# Nanobody mutations against a bacterial DUF503 domain-containing protein

Target, a bacterial DUF503 domain-containing protein: MTAVGLLTVDLQIPGSRSLKSKRKVVKSIVARLRQRFNVAVAEVDYLDKWQRCLIGVSAVSNDARHVDSQLRKALDSIEGMGLAVILDFEIEIL

Starting nanobody, numbered sequentially: EVQLVESGGGLVQAGESLRLSCAASGSLSNYKTLGWYRQPPGKQREGVAAITRDGVIYYAESVKGRFAISKANAKNTVYLQMNSLRPEDTAVYYCKVNIDYYGYWGQGTQVTVSS

In silico complex, binder last:
């Protein structure tokens, strides 16, 4: 049976004073998540904000517990990078 | 499992103040983020203020300088002080707490600001 999950993470990027500097941070976060986890990841909102982004992360597997575990690890990885401040997040298993 | 109950909403006139409270049924000692959201009539829910576990405070630009978020750990309660209220602040206000990997939402409290 197919299991799908979605993590959304609302991030503040302190000290960013341009879209270019924000995008550099976002690209780093996205690349590190893709490298470490079998997930789809993208910036999905606040694209025009210098210090804000919403990142979406999705995982698929035949096991909902595995999906949940991967999204939890992805969230922990974002926090551990120290590149942005997590303002809010949500994990939903679909 | 944590239940959240908001209180302090009501009808006020523009320029007045309200203080919202959000009481948690369990300990908030393990929270990752605490926040207030609002849903204006006919609009999407939007973030108003947040406190991270490291003490970083965020405000939406529309409320910065007028609203203040705080918490009282001994009482397991989060507050939103709302000053200089405007009709556009009219909304249902929700608190949200992220503990471990999941969020918990209150049922909301109505704030109505008349001109």
């Amino acid at each position: 049976m197919t299991a799908v999950g979605l993590l959304t993470v609302d991030l503040q990027i302190p000290g960013s004073r341009s879209l270019k500097s924000k995008r550099k941070v976002v690209k780093s976060i996205v690349a590190r998540l893709r490298q470490r986890f079998n997930v789809a990841v993208a910036e999905v909102d606040y694209l025009d904000k210098w210090q804000r982004c919403l990142i979406g992360v999705s995982a698929v597997s035949n096991d909902a517990r595995h999906v949940d575990s991967q999204l939890r690890k992805a969230l922990d990885s974002i926090e551990g990078m120290g590149l942005a401040v997590i303002l809010d997040f949500e994990i939903e298993i679909l | 499992e944590v239940q959240l109950v908001e209180s302090g909403g009501g009808l006020v006139q523009a320029g007045e103040s309200l203080r919202l409270s959000c009481a948690a049924s369990g300990s908030l000692s393990n929270y990752k983020t605490l926040g207030w959201y609002r849903q204006p009539p006919g609009k999407q829910r939007e973030g108003v203020a947040a406190i991270t576990r490291d003490g970083v405070i965020y405000y939406a630009e529309s409320v910065k300088g007028r609203f203040a978020i705080s918490k009282a750990n001994a009482k397991n309660t989060v507050y939103l002080q709302m000053n200089s209220l405007r009709p556009e602040d009219t909304a249902v206000y929700y608190c949200k707490v992220n503990i471990d990997y999941y969020g918990y939402w209150g049922q909301g409290t109505q704030v109505t600001v008349s001109s």

The structures and binding effects here are all computed, so treat them as plausible estimates that have not been measured.

## CDR1 and the acidic helix

The first candidate, Lys32Tyr/Thr33Asn, is inferior by the score. The binder's Lys32 forms salt bridges with Asp76 and Glu79 on a target helix, whereas tyrosine offers a neutral hydrogen bond to Glu79 and some packing. Asn33 trades contact with target Leu87 for hydrogen bonds to the backbone there. Losing the positive charge is a plausible cost, especially as binder Asp54 now lies near the similarly charged Glu79. The starting design remains the parent.

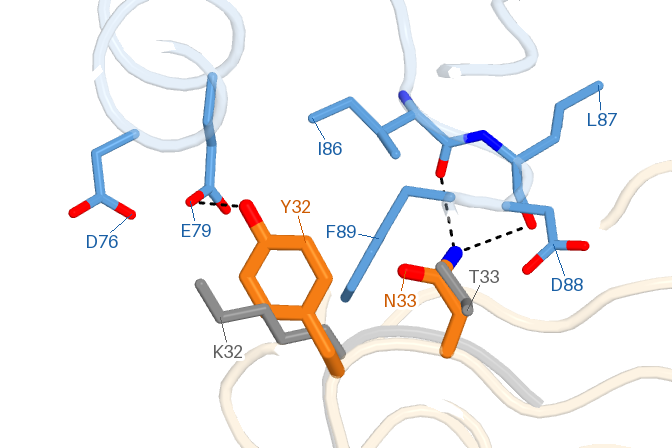
Lys32Tyr/Thr33Asn beside target Asp76, Glu79, Leu87 and Phe89, with old side chains gray, new ones orange and target residues blue. Here and below, any dashes link polar atoms that lie close in one sampled model; the description keeps to bonds found in a majority of the models.

## CDR3 and the CDR2 edge

With Lys96Ile/Tyr101Gln, the modelled interface deteriorates sharply, and the nanobody cannot be placed reliably. In the parent, Lys96 pairs with the target's strand residues Asp88 and Glu90, while Tyr101 lies against helix residues Arg72, Leu75 and Asp76, hydrogen bonding to the last. Either loss could be responsible.

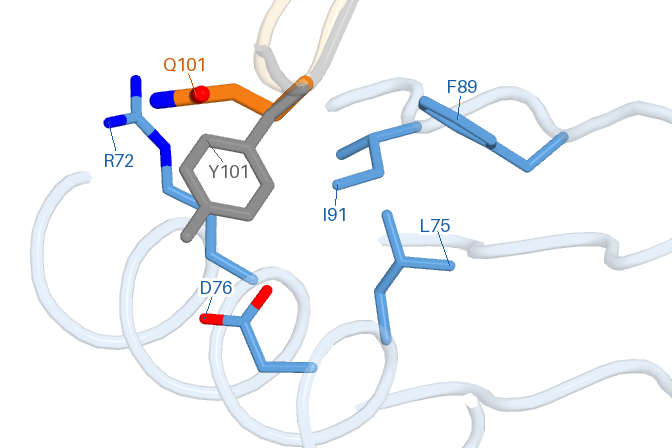
Tyr101Gln overlaid on the parent's pose, near target Arg72, Leu75 and Asp76.

Tyr58Trp/Asp100Glu gives higher predicted affinity and becomes the parent. In CDR2, Trp58 gives up tyrosine's hydrogen bond to target Arg52 but still rests against Arg52 and Leu87, and its larger ring also reaches Gln12. Binder residue 100, in CDR3, only grazes target Phe89 before and after. The broader ring is a tempting explanation, but the mutations are not tested separately.

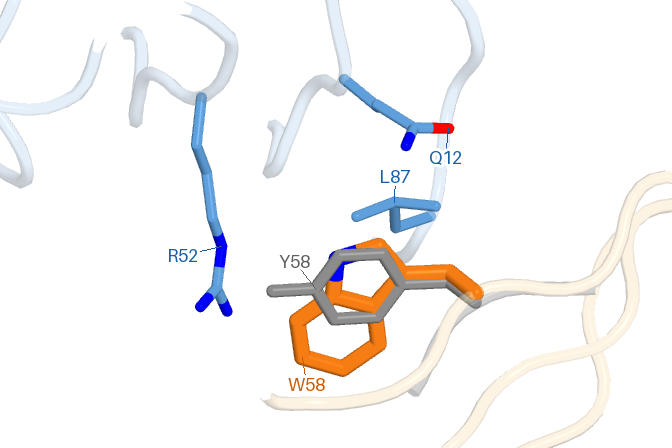
Tyr58Trp with target Gln12, Arg52 and Leu87.

Tyr101Asn/Tyr102Val is far inferior by the score, with no dependable binding mode. These neighbouring CDR3 tyrosines both engage the target helix, Tyr102 through a hydrogen bond to Arg72. Asparagine probably cannot cover the same surface as a ring, and valine has no side-chain group for hydrogen bonding.

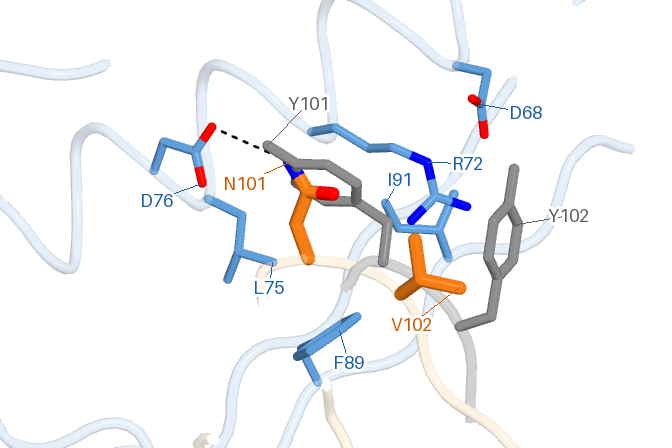
Tyr101Asn/Tyr102Val near target Arg72, Leu75 and Asp76.

## Contacts spanning the helix and strand

The modelled interface improves with Lys32Arg/Thr33Val, and both mutations carry forward. The partners stay the same: binder residue 32 pairs with target Asp76 and Glu79 and leans on Phe89, while residue 33 sits against Ile86 and Leu87. The contacts alone therefore do not explain the gain. Arginine's broad guanidinium group may suit the neighbouring carboxylates, and valine's methyl may suit the nonpolar patch better than threonine's hydroxyl.

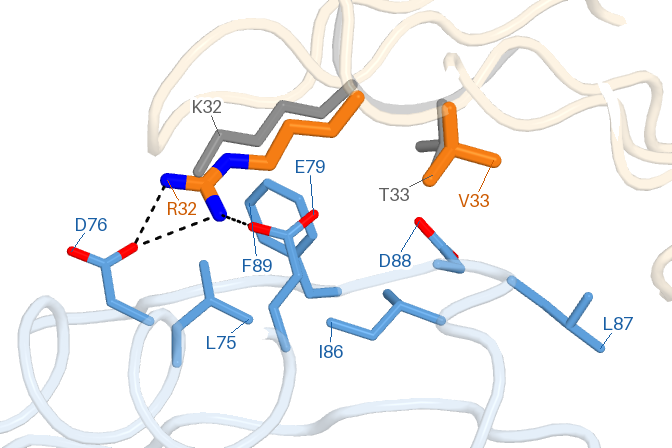
Lys32Arg/Thr33Val with target Asp76, Glu79, Ile86, Leu87 and Phe89.

Predicted affinity is much lower for Lys96Gln/Tyr101Asn, whose placement is uncertain. Glutamine is polar but cannot reproduce the salt bridge from binder Lys96 to target Asp88. The ring at 101 is gone as well, so the two effects remain entangled.

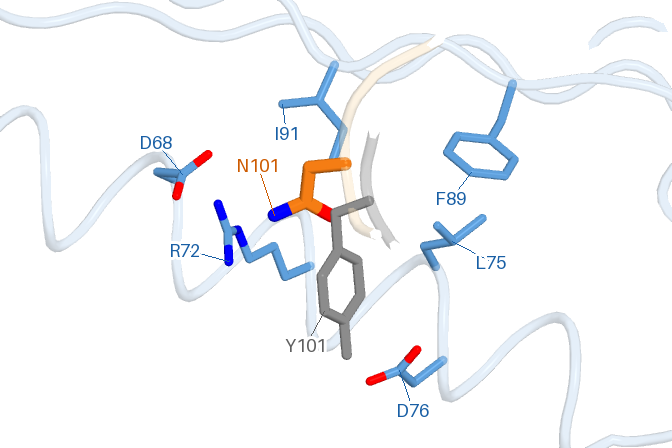
Tyr101Asn superimposed on the parent's pose, near target Arg72, Leu75 and Asp76.

## The CDR1 and CDR2 side chains

Tyr31Phe/Trp58Tyr is about level by the score, so the parent stays. Binder residue 31, in CDR1, has no persistent contact with the target in either form. Tyr58 regains its hydrogen bond to target Arg52 and keeps Leu87, but loses the packing against Gln12 and Arg52. This looks like an even trade, and it cautions against crediting tryptophan alone for the earlier gain.

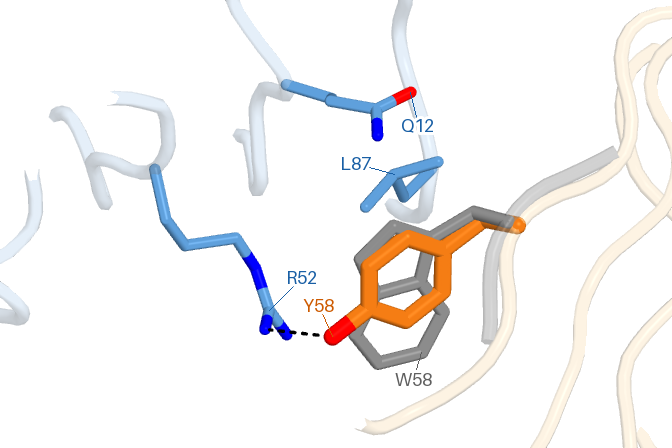
Trp58Tyr with target Gln12, Arg52 and Leu87.

For Val33Lys/Arg53Lys, the modelled interface deteriorates. In CDR2, Lys53 keeps arginine's salt bridge to target Glu79. Lys33 adds one to Asp88 but loses valine's contact with Ile86, and binder Asn98 gains a hydrogen bond to the backbone of target Phe89. More polar contacts need not help: a charge beside nonpolar residues may cost more in lost hydration than its pairing returns.

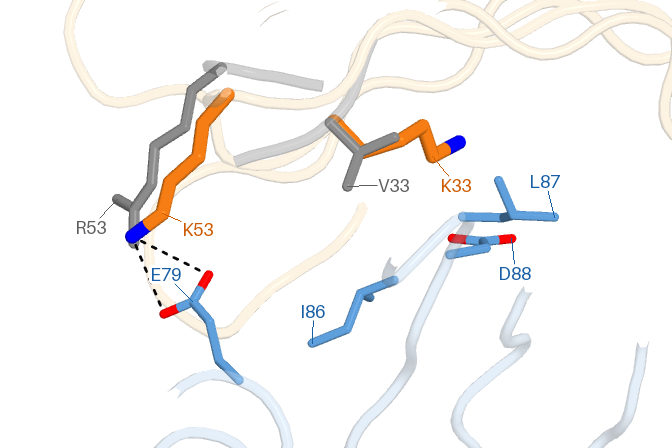
Val33Lys/Arg53Lys with target Glu79, Ile86, Leu87 and Asp88.

Arg53Asn/Tyr101His also lowers predicted affinity. The binder's short, neutral Asn53 loses the salt bridge to target Glu79 and finds no lasting replacement. His101 preserves contact with Arg72 and the hydrogen bond to Asp76, but no longer covers Leu75. A smaller polar ring seems able to do part of tyrosine's job, although either mutation may contribute to the decline.

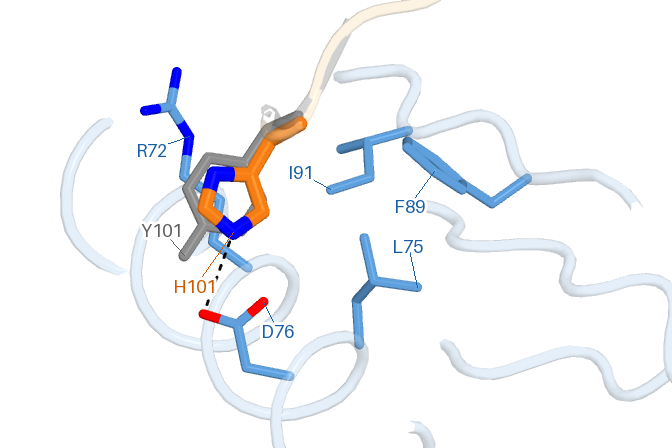
Tyr101His beside target Arg72, Leu75 and Asp76.

By the score, Arg32Tyr/Val56Leu is inferior. Tyr32 touches target Leu75 and Phe89 and turns the salt bridges with Asp76 and Glu79 into neutral hydrogen bonds. Leu56, in CDR2, meets target Val85 just as valine does. Other contacts shift: binder Arg53 picks up Asp76, while Val33 leaves target Ile86 and Trp58 leaves Arg52. As in the first candidate, the result is consistent with a preference for positive charge at 32.

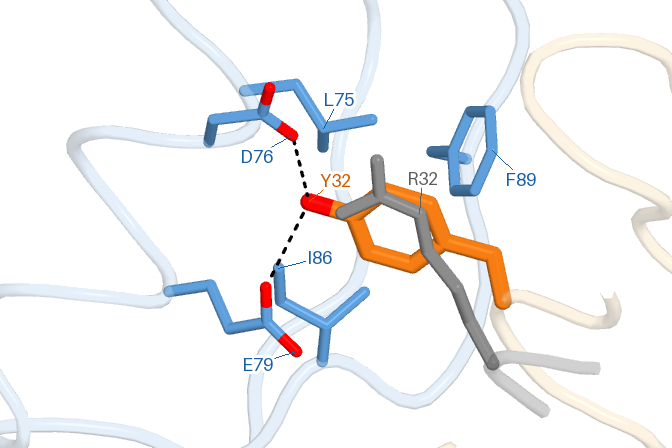
Arg32Tyr with target Leu75, Asp76, Glu79 and Phe89.

## Along the target strand

Asn98Tyr/Glu100Leu makes the modelled interface deteriorate markedly. Like asparagine, the CDR3 residue Tyr98 hydrogen bonds to target Asp88 and touches Phe89, and it adds packing against Asp88. However, binder Lys96 loses its own packing there and its hydrogen bond to the Phe89 backbone. Residue 100 stays peripheral, so my inference is that the bulky ring disturbs its neighbour.

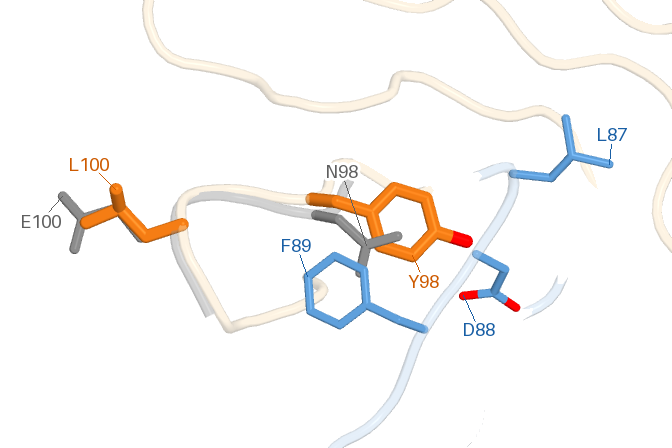
Asn98Tyr/Glu100Leu beside target Leu87, Asp88 and Phe89.

Predicted affinity is essentially unchanged for Val33Ile/Arg53Ile, and the parent is retained. Ile33 extends valine's contacts with target Ile86 and Leu87 to Asp88 and Phe89, while Ile53 loses the salt bridge to Glu79. Binder Asn98 switches its hydrogen bond from Asp88 to the Phe89 backbone. The extra packing may offset the lost charge pair, or that pair may simply contribute little.

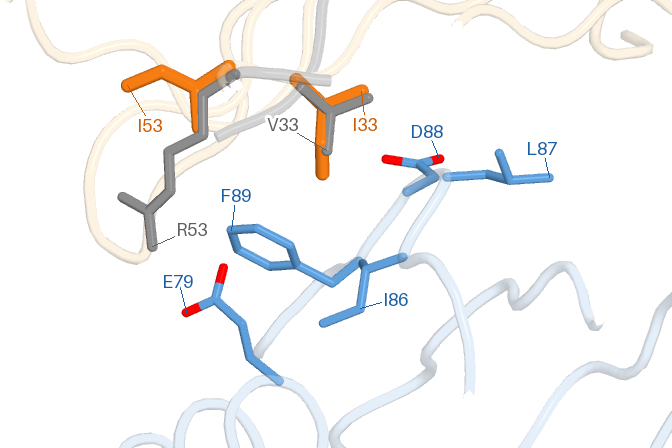
Val33Ile/Arg53Ile with target Glu79 and Ile86 through Phe89.

## CDR3 and its neighbouring loops

Arg32Tyr/Tyr101Phe is far inferior by the score and yields no trustworthy model of the complex. The binder loses the charge that pairs with target Asp76 and Glu79, along with the hydroxyl that hydrogen bonds to Asp76. Arg32Tyr still gives a defined pose when combined with Val56Leu, so the hydroxyl at 101 is a suspect. Weakening both links to Asp76 together may also be the problem.

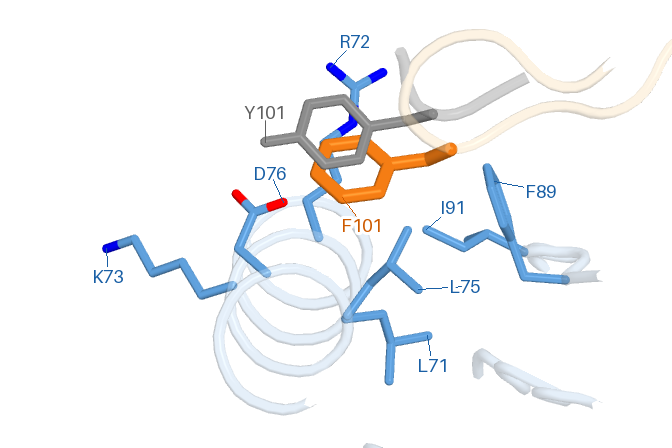
Tyr101Phe laid over the parent's pose, near target Arg72, Leu75 and Asp76.

Tyr31Phe/Gly103Ser raises predicted affinity and becomes the parent. Phe31 still makes no regular contact, while Ser103 in CDR3 brushes target Phe89 and Glu90, which glycine does not. The hydrogen bond to the Phe89 backbone passes from binder Lys96 to Asn98. Serine might steady the loop by being less flexible than glycine, but these small changes do not clearly account for the gain.

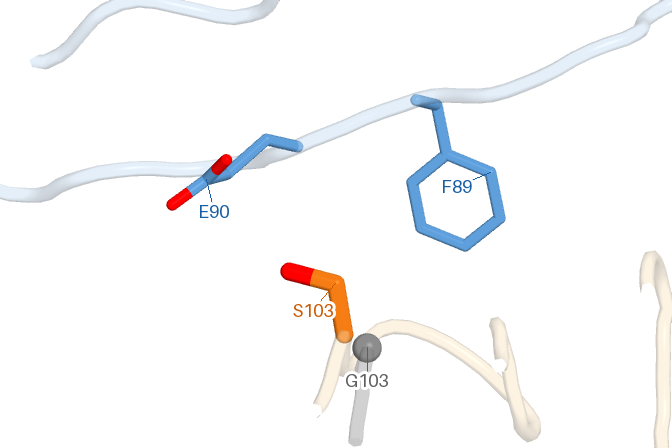
Gly103Ser near target Phe89 and Glu90.

With Arg53Tyr/Asn98Gly, predicted affinity is much lower. Tyr53 lies against target Glu79 without a salt bridge. Gly98 loses asparagine's hydrogen bonds to Asp88 and the Phe89 backbone, and hardly reaches Phe89 at all. Scattered new packing, such as binder Thr52 against target Val85, does not compensate. Since an earlier candidate tolerates losing Arg53, the missing asparagine is the likelier cause.

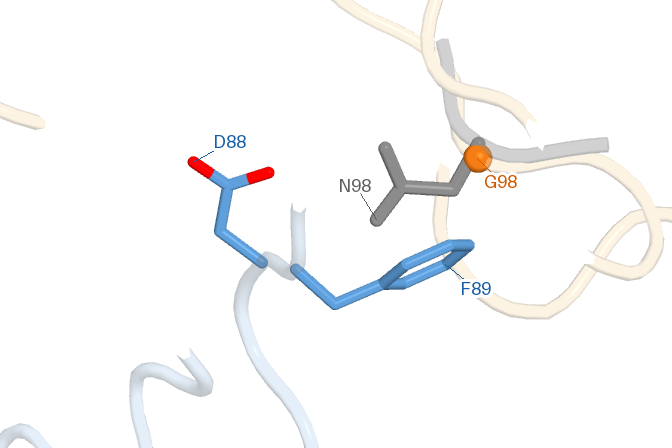
Asn98Gly beside target Asp88 and Phe89.

The modelled interface deteriorates severely for Lys96Glu/Tyr101Gly, leaving the binding mode unresolved. In the parent's arrangement, Glu96 would put a negative charge where lysine pairs with target Asp88 and Glu90, presumably repelling them. Gly101 also removes the entire side chain that lies against the target helix.

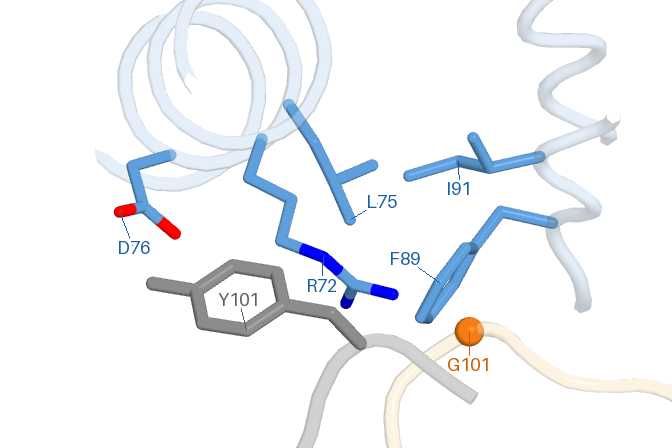
Tyr101Gly near target Arg72, Leu75 and Asp76.

Asn98Leu/Tyr101Trp proves far inferior by the score. Leu98 touches target Asp88 and Phe89 but cannot make asparagine's hydrogen bonds. Trp101 keeps the hydrogen bond to Asp76, adds one to the Arg72 backbone, and exchanges Leu75 for Ile91. Binder Lys96 also loses its salt bridge to target Glu90. Tryptophan appears well engaged, so disruption along the strand is a plausible cause, though the larger ring could contribute.

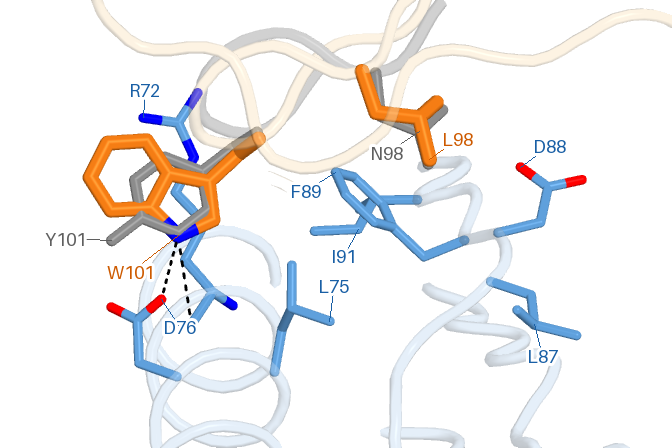
Asn98Leu/Tyr101Trp with target Arg72, Asp76, Asp88, Phe89 and Ile91.

Val33Arg/Glu100Leu has lower predicted affinity than the parent. Arg33 keeps contact with target Ile86 and Leu87, adding a salt bridge to Glu79 and a hydrogen bond to the Ile86 backbone. Binder Tyr101 gains contact with target Ile91, and residue 100 still only skims Phe89. The added contacts do not explain the decline. As with lysine at 33, partly burying a charge may be costly, though Leu100 cannot be ruled out.

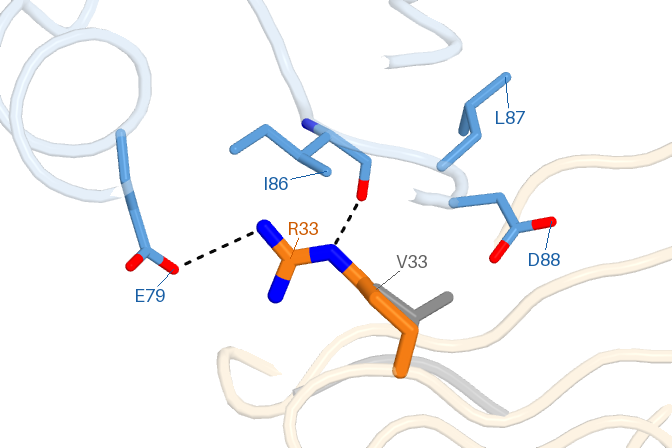
Val33Arg with target Glu79, Ile86, Leu87 and Asp88.

## The whole interface

The best design is the parent produced by Tyr31Phe/Gly103Ser, which also carries Lys32Arg, Thr33Val, Tyr58Trp and Asp100Glu. Its interface is modelled with confidence, and its predicted affinity is much higher than that of the starting nanobody.

Final sequence: EVQLVESGGGLVQAGESLRLSCAASGSLSNFRVLGWYRQPPGKQREGVAAITRDGVIWYAESVKGRFAISKANAKNTVYLQMNSLRPEDTAVYYCKVNIEYYSYWGQGTQVTVSS

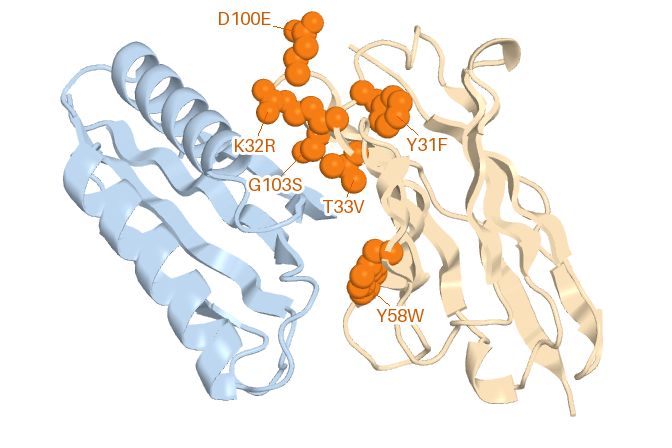
The final complex, with the target pale blue, the binder pale orange and side chains that differ from the start as orange spheres.

Because mutations always come in pairs, preferences at single positions are inferences. On the target helix, the predictions favor a positive residue at binder position 32, facing Asp76 and Glu79, and tyrosine at 101, whose ring covers Arg72 and Leu75 while its hydroxyl bonds to Asp76. Binder Tyr102 adds a hydrogen bond to Arg72. Binder Arg53 also pairs with Glu79, but looks more replaceable.

Along the strand, they favor a positive Lys96 opposite target Asp88 and Glu90, although it is only ever changed together with Tyr101. Position 98 suits a compact asparagine that can bond to Asp88 and the Phe89 backbone. The binder's framework Tyr37 also bonds to Asp88, but is never varied. The nonpolar stretch from target Val85 to Leu87 suits valine or isoleucine at binder position 33, valine at 56, and tryptophan or tyrosine at 58.

The predictions argue against tyrosine at 32, long charged side chains at 33, removing the charge at 96, and replacing Asn98 or Tyr101. They also give no reason to add a salt bridge or a larger ring just because it creates more contacts.